# An antibody against a charged helix and its neighboring strand

How does an antibody grip a surface lined with flexible, positively charged side chains? Here, on an Actinomycetes DUF3800 domain-containing protein, an arginine-rich helix led through a loop into a strand. Charged groups are comfortable in water, so a binder that covers them must offer something in return.

The target sequence: MTSHVFVDESKERGYLVTAAALLSGDLTSARRAIRGLVLPGQRRLHFTHENDGRRKRILDTIAGLGPTVTIYDASAHHRRRQREACLDALVEDLSSAGTRMLVLESDESIVELDRKTLYRSVRRHGCHDTLEYRHLRAFEEPLLAVPDALAWCWQRGGHWKTRVREMAEEIRTV

The starting antibody Fv: VH: EVTLKESGPALVKPTQTLTLTCTFSGFSRTYDFGEVGWIRQPPGKALEWLANIFGDDKKLYNPSLKNRLTISKDTSKNQVVLTMTNMDPVDTATYYCARIKFGILNVWGQGTMVTVSS VL: DIQMTQSPSSLSASVGDRVTITCLASEDNDDDLAWYQQKPGKAPKLLIYAASRLQSGVPSRFSGSGSGTDYTLTISSLQPEDFATYYCQQYYSDFATFGGGTKVEIK

The two are predicted to dock like this:
């Protein structure tokens, strides 16, 4: 069984990378479930812009998908190294798990830095043969909404954070 | 298994523009084919990198050929296109496309021989 | 640009010989170095990546070593199918720079 891992960063309160792993056999149904939450006139979910009733429904759907969730916390690192530190720890875990696909949200300002970071981390952790990665825009890959929602909830706090903590397999301080 | 195939003209006249297409198959339609590079090899000579296109559509060109090259991709057709302007007999070579994985060209097309002559 | 100087440019060897090919980089590559084999009329094939890691399906008689600027491909016991041209490639920079190639010929 192979997994695909979808990630999102959050930097409003410290620096976190949220990783959601789904089995390759579940991806088609998971994408369908997320697409079904997109309202008329939207191209994709934007969790920050939803009202709380919608956010709850979205989280319930995500919980039903059964993702394995890991949160990487690099808040103690210098800002210039936070993303690199999280991605290196992520690749270490992906190597150990034999993960086949890593999906990151595409952002013109970070793609080149991510590529260099991933090249180094893949060499360091020895997963060149097994791991692939893609930067995709959120409208191209609906499953990027999963870590986006979880990251928002974690940073929001309160009962939102509690929901995510219940789903998280691990919180890693990097 | 991912496979790549180059297509384009076998013969080009000097000053014409060469257009080559690399077509991918054998991968999931959910994701694009990732990073792709073009490499050429003149007969009996070494490999020469031409251009890369990354997953986010960022493009890099060999600096000595930069003004003559254009690379683009069409993910809906699983294709990458290389255009090279102002062809000259010294550009006679076998042209390869290759899939890039973490900077390494791990899958190559069979190559297409392009001859530039009058 | 990181320039790759490969030596020798050609060599003659017999089946069973130990063959060593070197690649010198103009700058430290941090072990982002690959080796390719190319047989006549064929596309190159990846042998080694990350300076020393063997690609899946490549025979164990191939090995890579070195670090920094100095890298070596070794064939421990040359086989008839190993007569080919070998290229190194750095991928530390964004530009995929190749060495000039080493042609391994039958003696």
């Amino acid at each position: 069984m192979t997994s695909h891992v979808f990630v999102d960063e959050s930097k409003e309160r410290g620096y976190l990378v949220t990783a959601a792993a789904l089995l390759s056999g579940d991806l088609t149904s998971a994408r369908r479930a997320i697409r079904g939450l997109v309202l008329p006139g939207q191209r994709r979910l934007h969790f920050t812009h939803e009202n709380d009733g919608r956010r709850k429904r979205i989280l319930d759907t995500i919980a039903g998908l059964g993702p394995t969730v890991t949160i990487y916390d690099a808040s103690a690192h210098h800002r210039r190294r936070q993303r690199e530190a999280c991605l290196d720890a992520l690749v270490e875990d992906l190597s150990s798990a034999g993960t086949r696909m890593l999906v990151l949200e595409s952002d013109e300002s970070i793609v080149e830095l991510d590529r260099k970071t991933l090249y180094r981390s893949v060499r360091r952790h020895g997963c060149h043969d097994t791991l692939e990665y893609r930067h995709l825009r959120a409208f191209e890959e609906p499953l990027l909404a999963v870590p986006d929602a979880l990251a928002w909830c974690w940073q929001r706090g309160g009962h939102w954070k509690t929901r995510v903590r219940e789903m998280a397999e691990e919180i890693r301080t990097v | 298994e991912v496979t790549l195939k180059e297509s384009g003209p076998a013969l080009v006249k000097p000053t014409q523009t060469l257009t080559l297409t690399c077509t991918f198959s054998g991968f999931s339609r959910t994701y694009d084919f990732g990073e792709v590079g073009w490499i050429r090899q003149p007969p009996g000579k070494a490999l020469e990198w031409l251009a890369n296109i990354f997953g986010d559509d960022k493009k890099l060109y060999n600096p000595s050929l930069k003004n003559r090259l254009t690379i683009s991709k069409d993910t809906s057709k699983n294709q990458v296109v290389l255009t090279m302007t102002n062809m000259d007999p010294v550009d006679t070579a076998t042209y390869y496309c290759a899939r890039i994985k973490f900077g390494i060209l791990n899958v190559w097309g069979q190559g297409t021989m392009v001859t530039v002559s009058s | 640009d990181i320039q790759m100087t490969q030596s020798p440019s050609s060599l003659s060897a017999s089946v069973g010989d130990r063959v060593t090919i070197t690649c010198l980089a103009s700058e430290d590559n941090d072990d982002d170095l690959a080796w390719y084999q190319q047989k006549p009329g064929k596309a190159p094939k990846l042998l080694i990546y990350a300076a020393s890691r063997l690609q899946s399906g490549v025979p164990s008689r191939f090995s890579g070593s070195g670090s920094g600027t100095d890298y070596t491909l070794t064939i421990s016991s040359l086989q008839p199918e190993d007569f080919a041209t070998y290229y190194c490639q750095q991928y530390y920079s964004d530009f995929a720079t190749f060495g000039g190639g080493t042609k391994v010929e039958i003696k």

All structures and changes in binding came from computation, not experiment. HC and LC mark the antibody's heavy and light chains, other residues belong to the target, and numbering runs sequentially along each chain. Each mutant was built on and compared with the baseline, the best design up to that point.

## LC D30->Y and LC D94->E

This pair was computed to be strongly unfavorable. LC D30 had formed a salt bridge with target R123, and LC D94 with R115. The mutant could not be placed reliably, so we can only infer a cause: tyrosine removed a charge, while glutamate moved one outward.

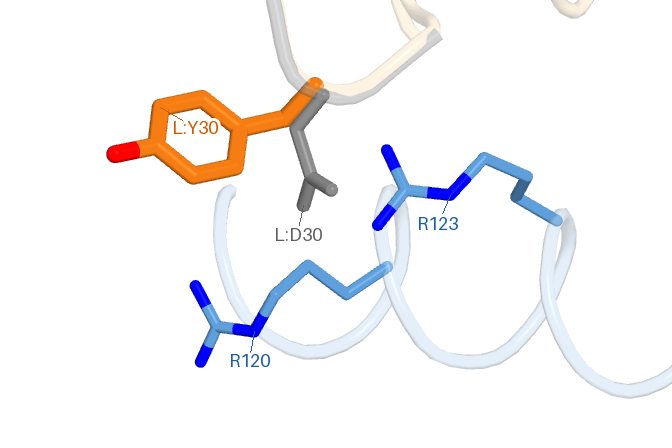
LC D30->Y is overlaid on the baseline pose near target R120 and R123, with the old side chain gray, the new one orange and target residues blue. Dashes in these pictures mark polar contacts in a single prediction; the description keeps to bonds found in a majority of the models.

## HC E35->Q and HC D56->E

These conservative edits were computed to be highly unfavorable. HC E35 had hydrogen-bonded to target Y119, and HC D56 had rested against V111. No trustworthy pose emerged to show whether the lost charge or the added length mattered.

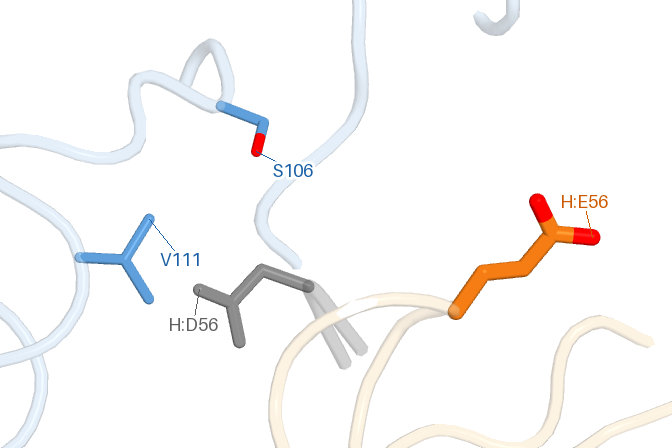
HC D56->E is overlaid on the baseline pose beside target S106 and V111.

## HC G34->D and LC Y91->L

Together these were computed to be strongly favorable, and both entered the baseline. LC Y91 had only grazed target Y119, whereas the leucine lay against R123 and hydrogen-bonded to it through its own backbone. HC G34 had brushed R134, and the aspartate found no lasting partner.

The whole antibody also shifted. HC F33 met target E132, HC F54 met Y119, and the HC F102 backbone bonded to R123, while HC T30 left R31 and HC Y31 left H4. This reseating may explain the gain, though neither edit was tested alone.

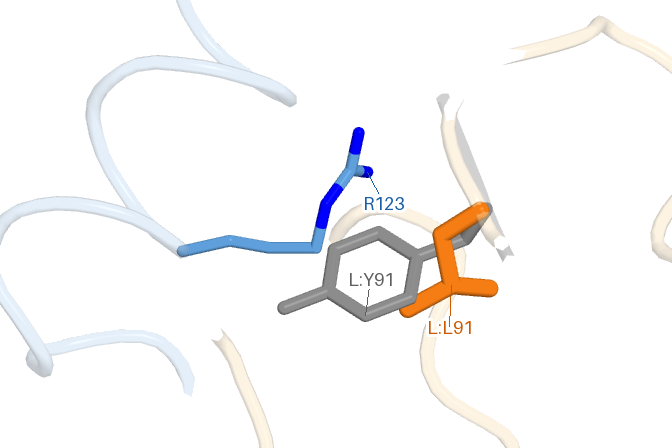
LC Y91->L appears beside target R123, with the old binder overlaid on the new pose.

## LC D32->E and LC R53->A

The computed effect here was very unfavorable. LC D32 had paired with target R123, while LC R53 had bonded to the R124 backbone and leaned on H125 and G126. Alanine could hardly replace that reach, but without a dependable pose the cause stayed open.

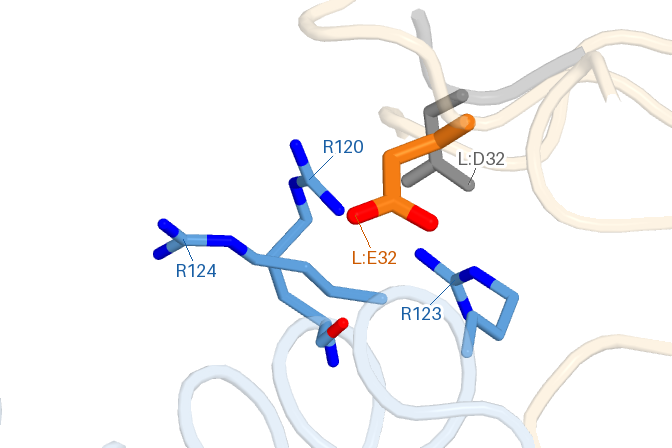
LC D32->E is overlaid on the baseline pose near target R120, R123 and R124.

## HC K101->Y and LC R53->N

This mutant was computed to be sharply unfavorable. Both original side chains had donated hydrogen bonds to the target backbone, HC K101 at H128 and LC R53 at R124. Long, flexible donors may suit those carbonyls, although the mutant's placement was too uncertain to tell.

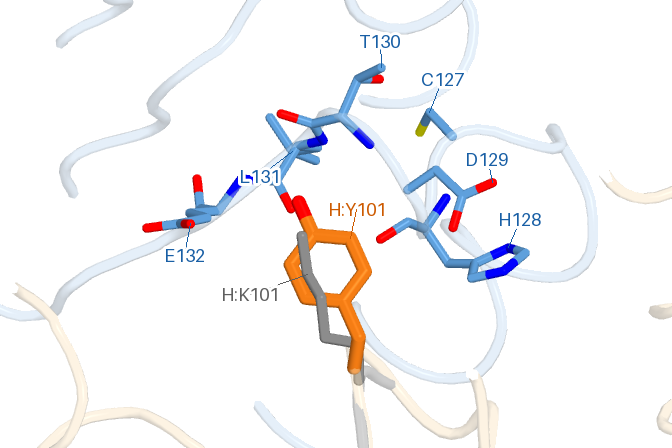
HC K101->Y is overlaid on the baseline pose along target C127 through E132.

## HC K101->R and LC L91->Y

Computation rated this combination strongly unfavorable, with no reliable pose. Arginine kept the charge of HC K101 but brought a broader group to the site by target H128. Restoring tyrosine removed the LC leucine that had lain against R123. Either could have been responsible.

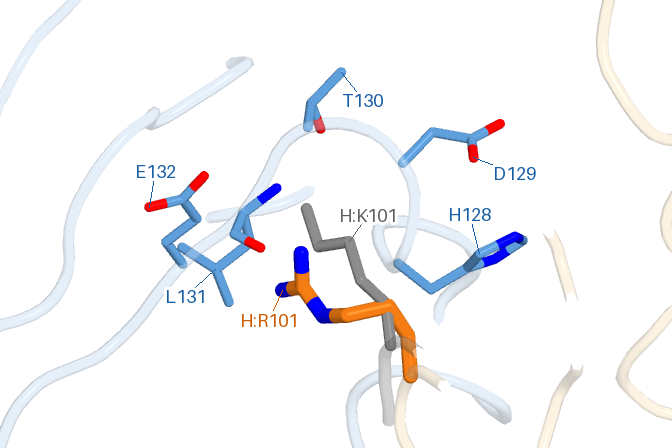
HC K101->R is overlaid on the baseline pose along target H128 through E132.

## HC F33->K and LC D32->W

These edits were computed to be heavily unfavorable. HC F33 had touched target E132, where lysine might seem a natural partner, but tryptophan also removed the LC acid facing R123. The model could not settle the complex, leaving their separate effects unknown.

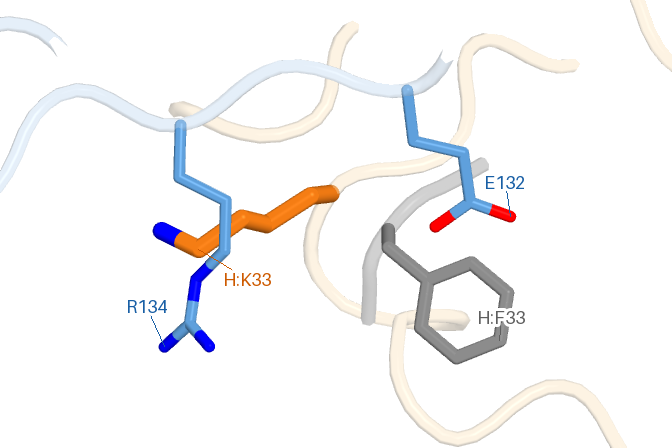
HC F33->K is overlaid on the baseline pose near target E132 and R134.

## HC D56->N and LC A50->P

A strongly unfavorable change was computed, again without a credible pose. In this baseline HC D56 had formed a salt bridge with target R115, which neutral asparagine could not reproduce. LC A50 had only skimmed R123 and R124, but proline may have distorted its loop.

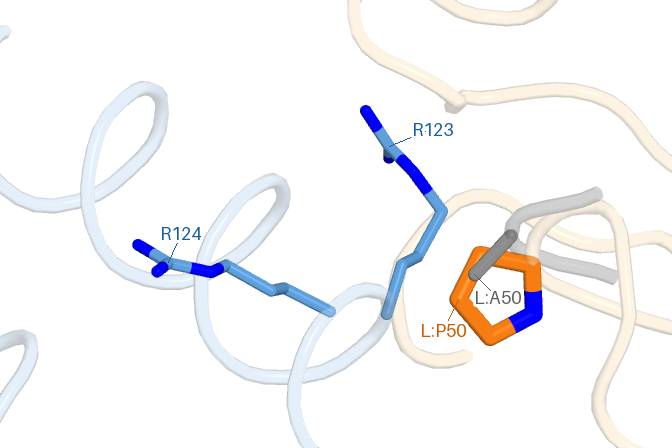
LC A50->P is overlaid on the baseline pose beside target R123 and R124.

## LC Y49->W and LC L91->V

This pair was computed to be very unfavorable. LC Y49, a framework residue, had lain against target R123, G126 and H128, and LC L91 against R123. Enlarging one and shortening the other perhaps spoiled the fit around that arginine, though no firm pose confirmed it.

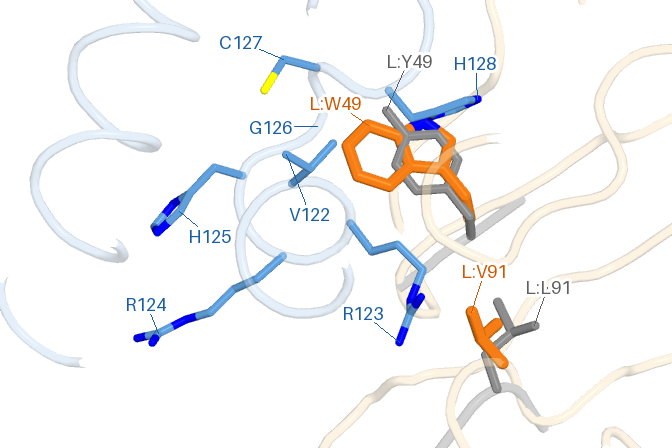
LC Y49->W and LC L91->V are overlaid on the baseline pose along target V122 through H128.

## HC F102->V and LC Y49->W

The computed outcome was highly unfavorable, and the binding geometry remained unresolved. HC F102 had nestled among target Y119, V122, H128, L131 and Y133. Valine was probably too small for that largely hydrophobic patch, but the tryptophan, replacing a tyrosine beside H128, may also have contributed.

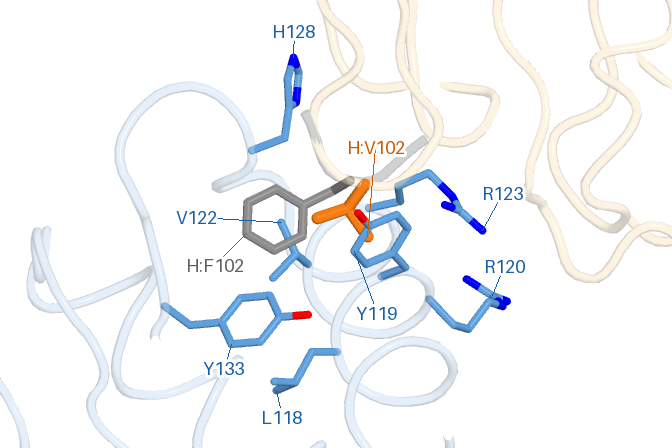
HC F102->V is overlaid on the baseline pose near target Y119, V122, H128 and Y133.

## LC D32->E and LC R53->N

This mutant was computed to be strongly unfavorable, although it retained a pose. LC E32 kept the salt bridge to target R123 and added R120. LC N53 bonded to the R123 backbone, replacing arginine's contacts with R124, H125 and G126. Elsewhere HC K101 paired with E132, but HC F33 left E132 and HC F54 left Y119. The new salt bridges apparently did not repay the lost packing.

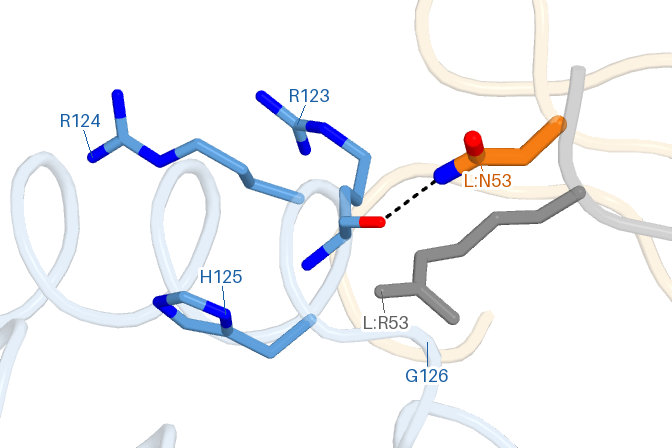
LC R53->N is shown with target R123, R124, H125 and G126.

## HC F102->L and LC D30->T

Computation made this pair sharply unfavorable. Leucine kept the hydrophobic character of HC F102 but lacked the ring that had met target Y119 and Y133. Threonine removed the charge of LC D30, whose baseline partner was R120. No dependable structure separated those losses.

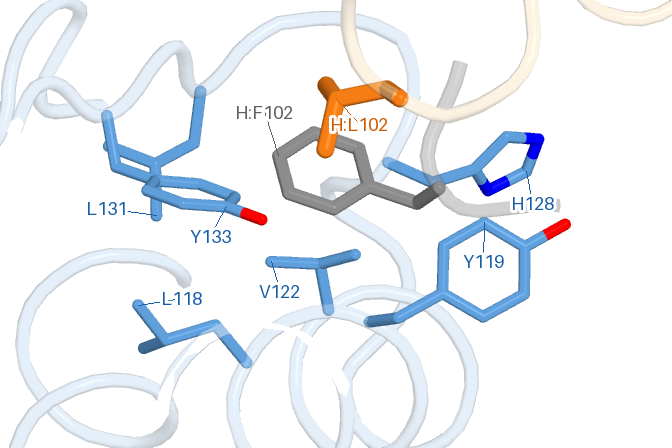
HC F102->L is shown among target L118, Y119, V122, H128, L131 and Y133.

## HC F102->L and LC Y49->H

These edits, too, were computed to be highly unfavorable, with placement uncertain. Both shrank side chains that had touched target H128. Every replacement of HC F102 had fared poorly, suggesting a need for its ring, although each came with another edit.

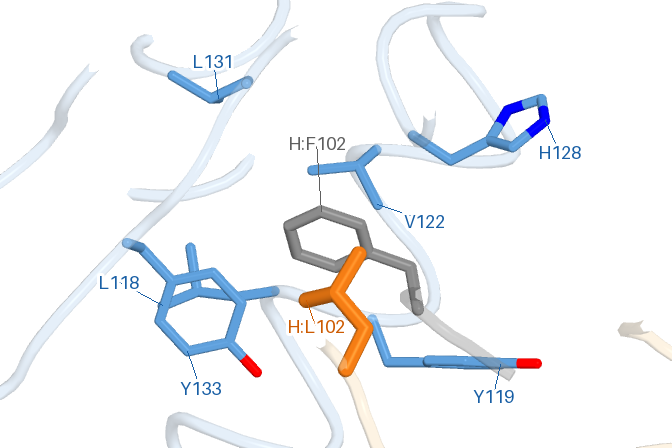
HC F102->L appears with target residues including Y119, V122, H128 and Y133.

## HC F33->H and LC N29->I

This combination was computed to be favorable and became the baseline. HC F33 had simply rested on target E132. Histidine, a ring with polar nitrogens, fitted against Y119, E132 and Y133 and hydrogen-bonded to E132 and the Y133 backbone. Its own backbone bonded to Y119, and HC D32 gained a backbone-to-backbone bond with Y133.

LC position 29 had no persistent target contact before or after. The contacts therefore pointed toward histidine, but the edits were never separated.

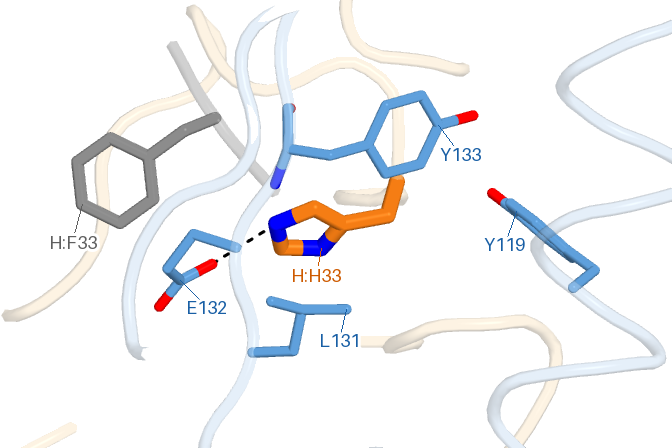
HC F33->H appears with target Y119, L131, E132 and Y133, with the old binder overlaid on the new pose.

## HC D34->A and HC I104->W

The pair was computed to be strongly unfavorable. Alanine removed a like-charge encounter with target E132, while tryptophan kept the isoleucine's H128 contact and exchanged R123 for Y119. HC R99 gained a salt bridge to E132, HC D56 met V111, and HC F102 met L118. However, HC D32 lost its hold on Y133 and H135, which may have outweighed those gains.

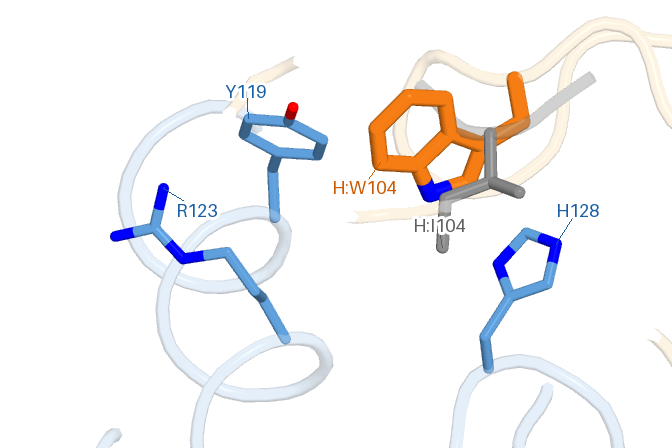
HC I104->W is shown with target Y119, R123 and H128.

## The design with HC F33->H, HC G34->D, LC N29->I and LC Y91->L

The best design overall carried these four edits. It was computed to be far more favorable than the start, with a confidently predicted interface.

Its sequence: VH: EVTLKESGPALVKPTQTLTLTCTFSGFSRTYDHDEVGWIRQPPGKALEWLANIFGDDKKLYNPSLKNRLTISKDTSKNQVVLTMTNMDPVDTATYYCARIKFGILNVWGQGTMVTVSS VL: DIQMTQSPSSLSASVGDRVTITCLASEDIDDDLAWYQQKPGKAPKLLIYAASRLQSGVPSRFSGSGSGTDYTLTISSLQPEDFATYYCQQLYSDFATFGGGTKVEIK

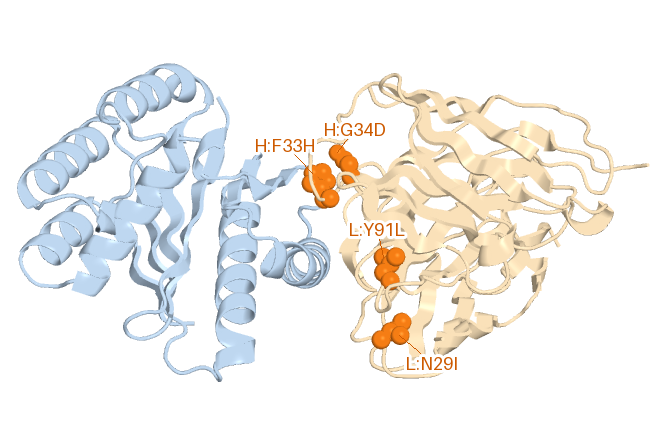
The final complex shows the target in pale blue and the binder in pale orange, with side chains that differ from the start as orange spheres.

So what did this target want? Along the helix, the predictions favored complementary charges: aspartates at LC 30, 32 and 94 facing target R120, R123 and K116, and HC K58 facing E112. They also favored aliphatic packing around R123 from LC L91 and HC I104, and an aromatic HC F102 in the patch between helix and strand.

At the helix end and loop, the preferred designs kept the long donors LC R53 and HC K101, along with LC Y49. Toward the strand, the predictions favored hydrogen bonding from HC D32 and HC H33, with HC E35 bonding to nearby Y119.

The predictions disfavored mutants that shrank HC F102, introduced tryptophan at the positions tried, or neutralized or lengthened the acids facing the helix, although paired edits left individual blame uncertain. Extra salt bridges were no assurance of better predicted binding when packing or backbone bonds were lost alongside them.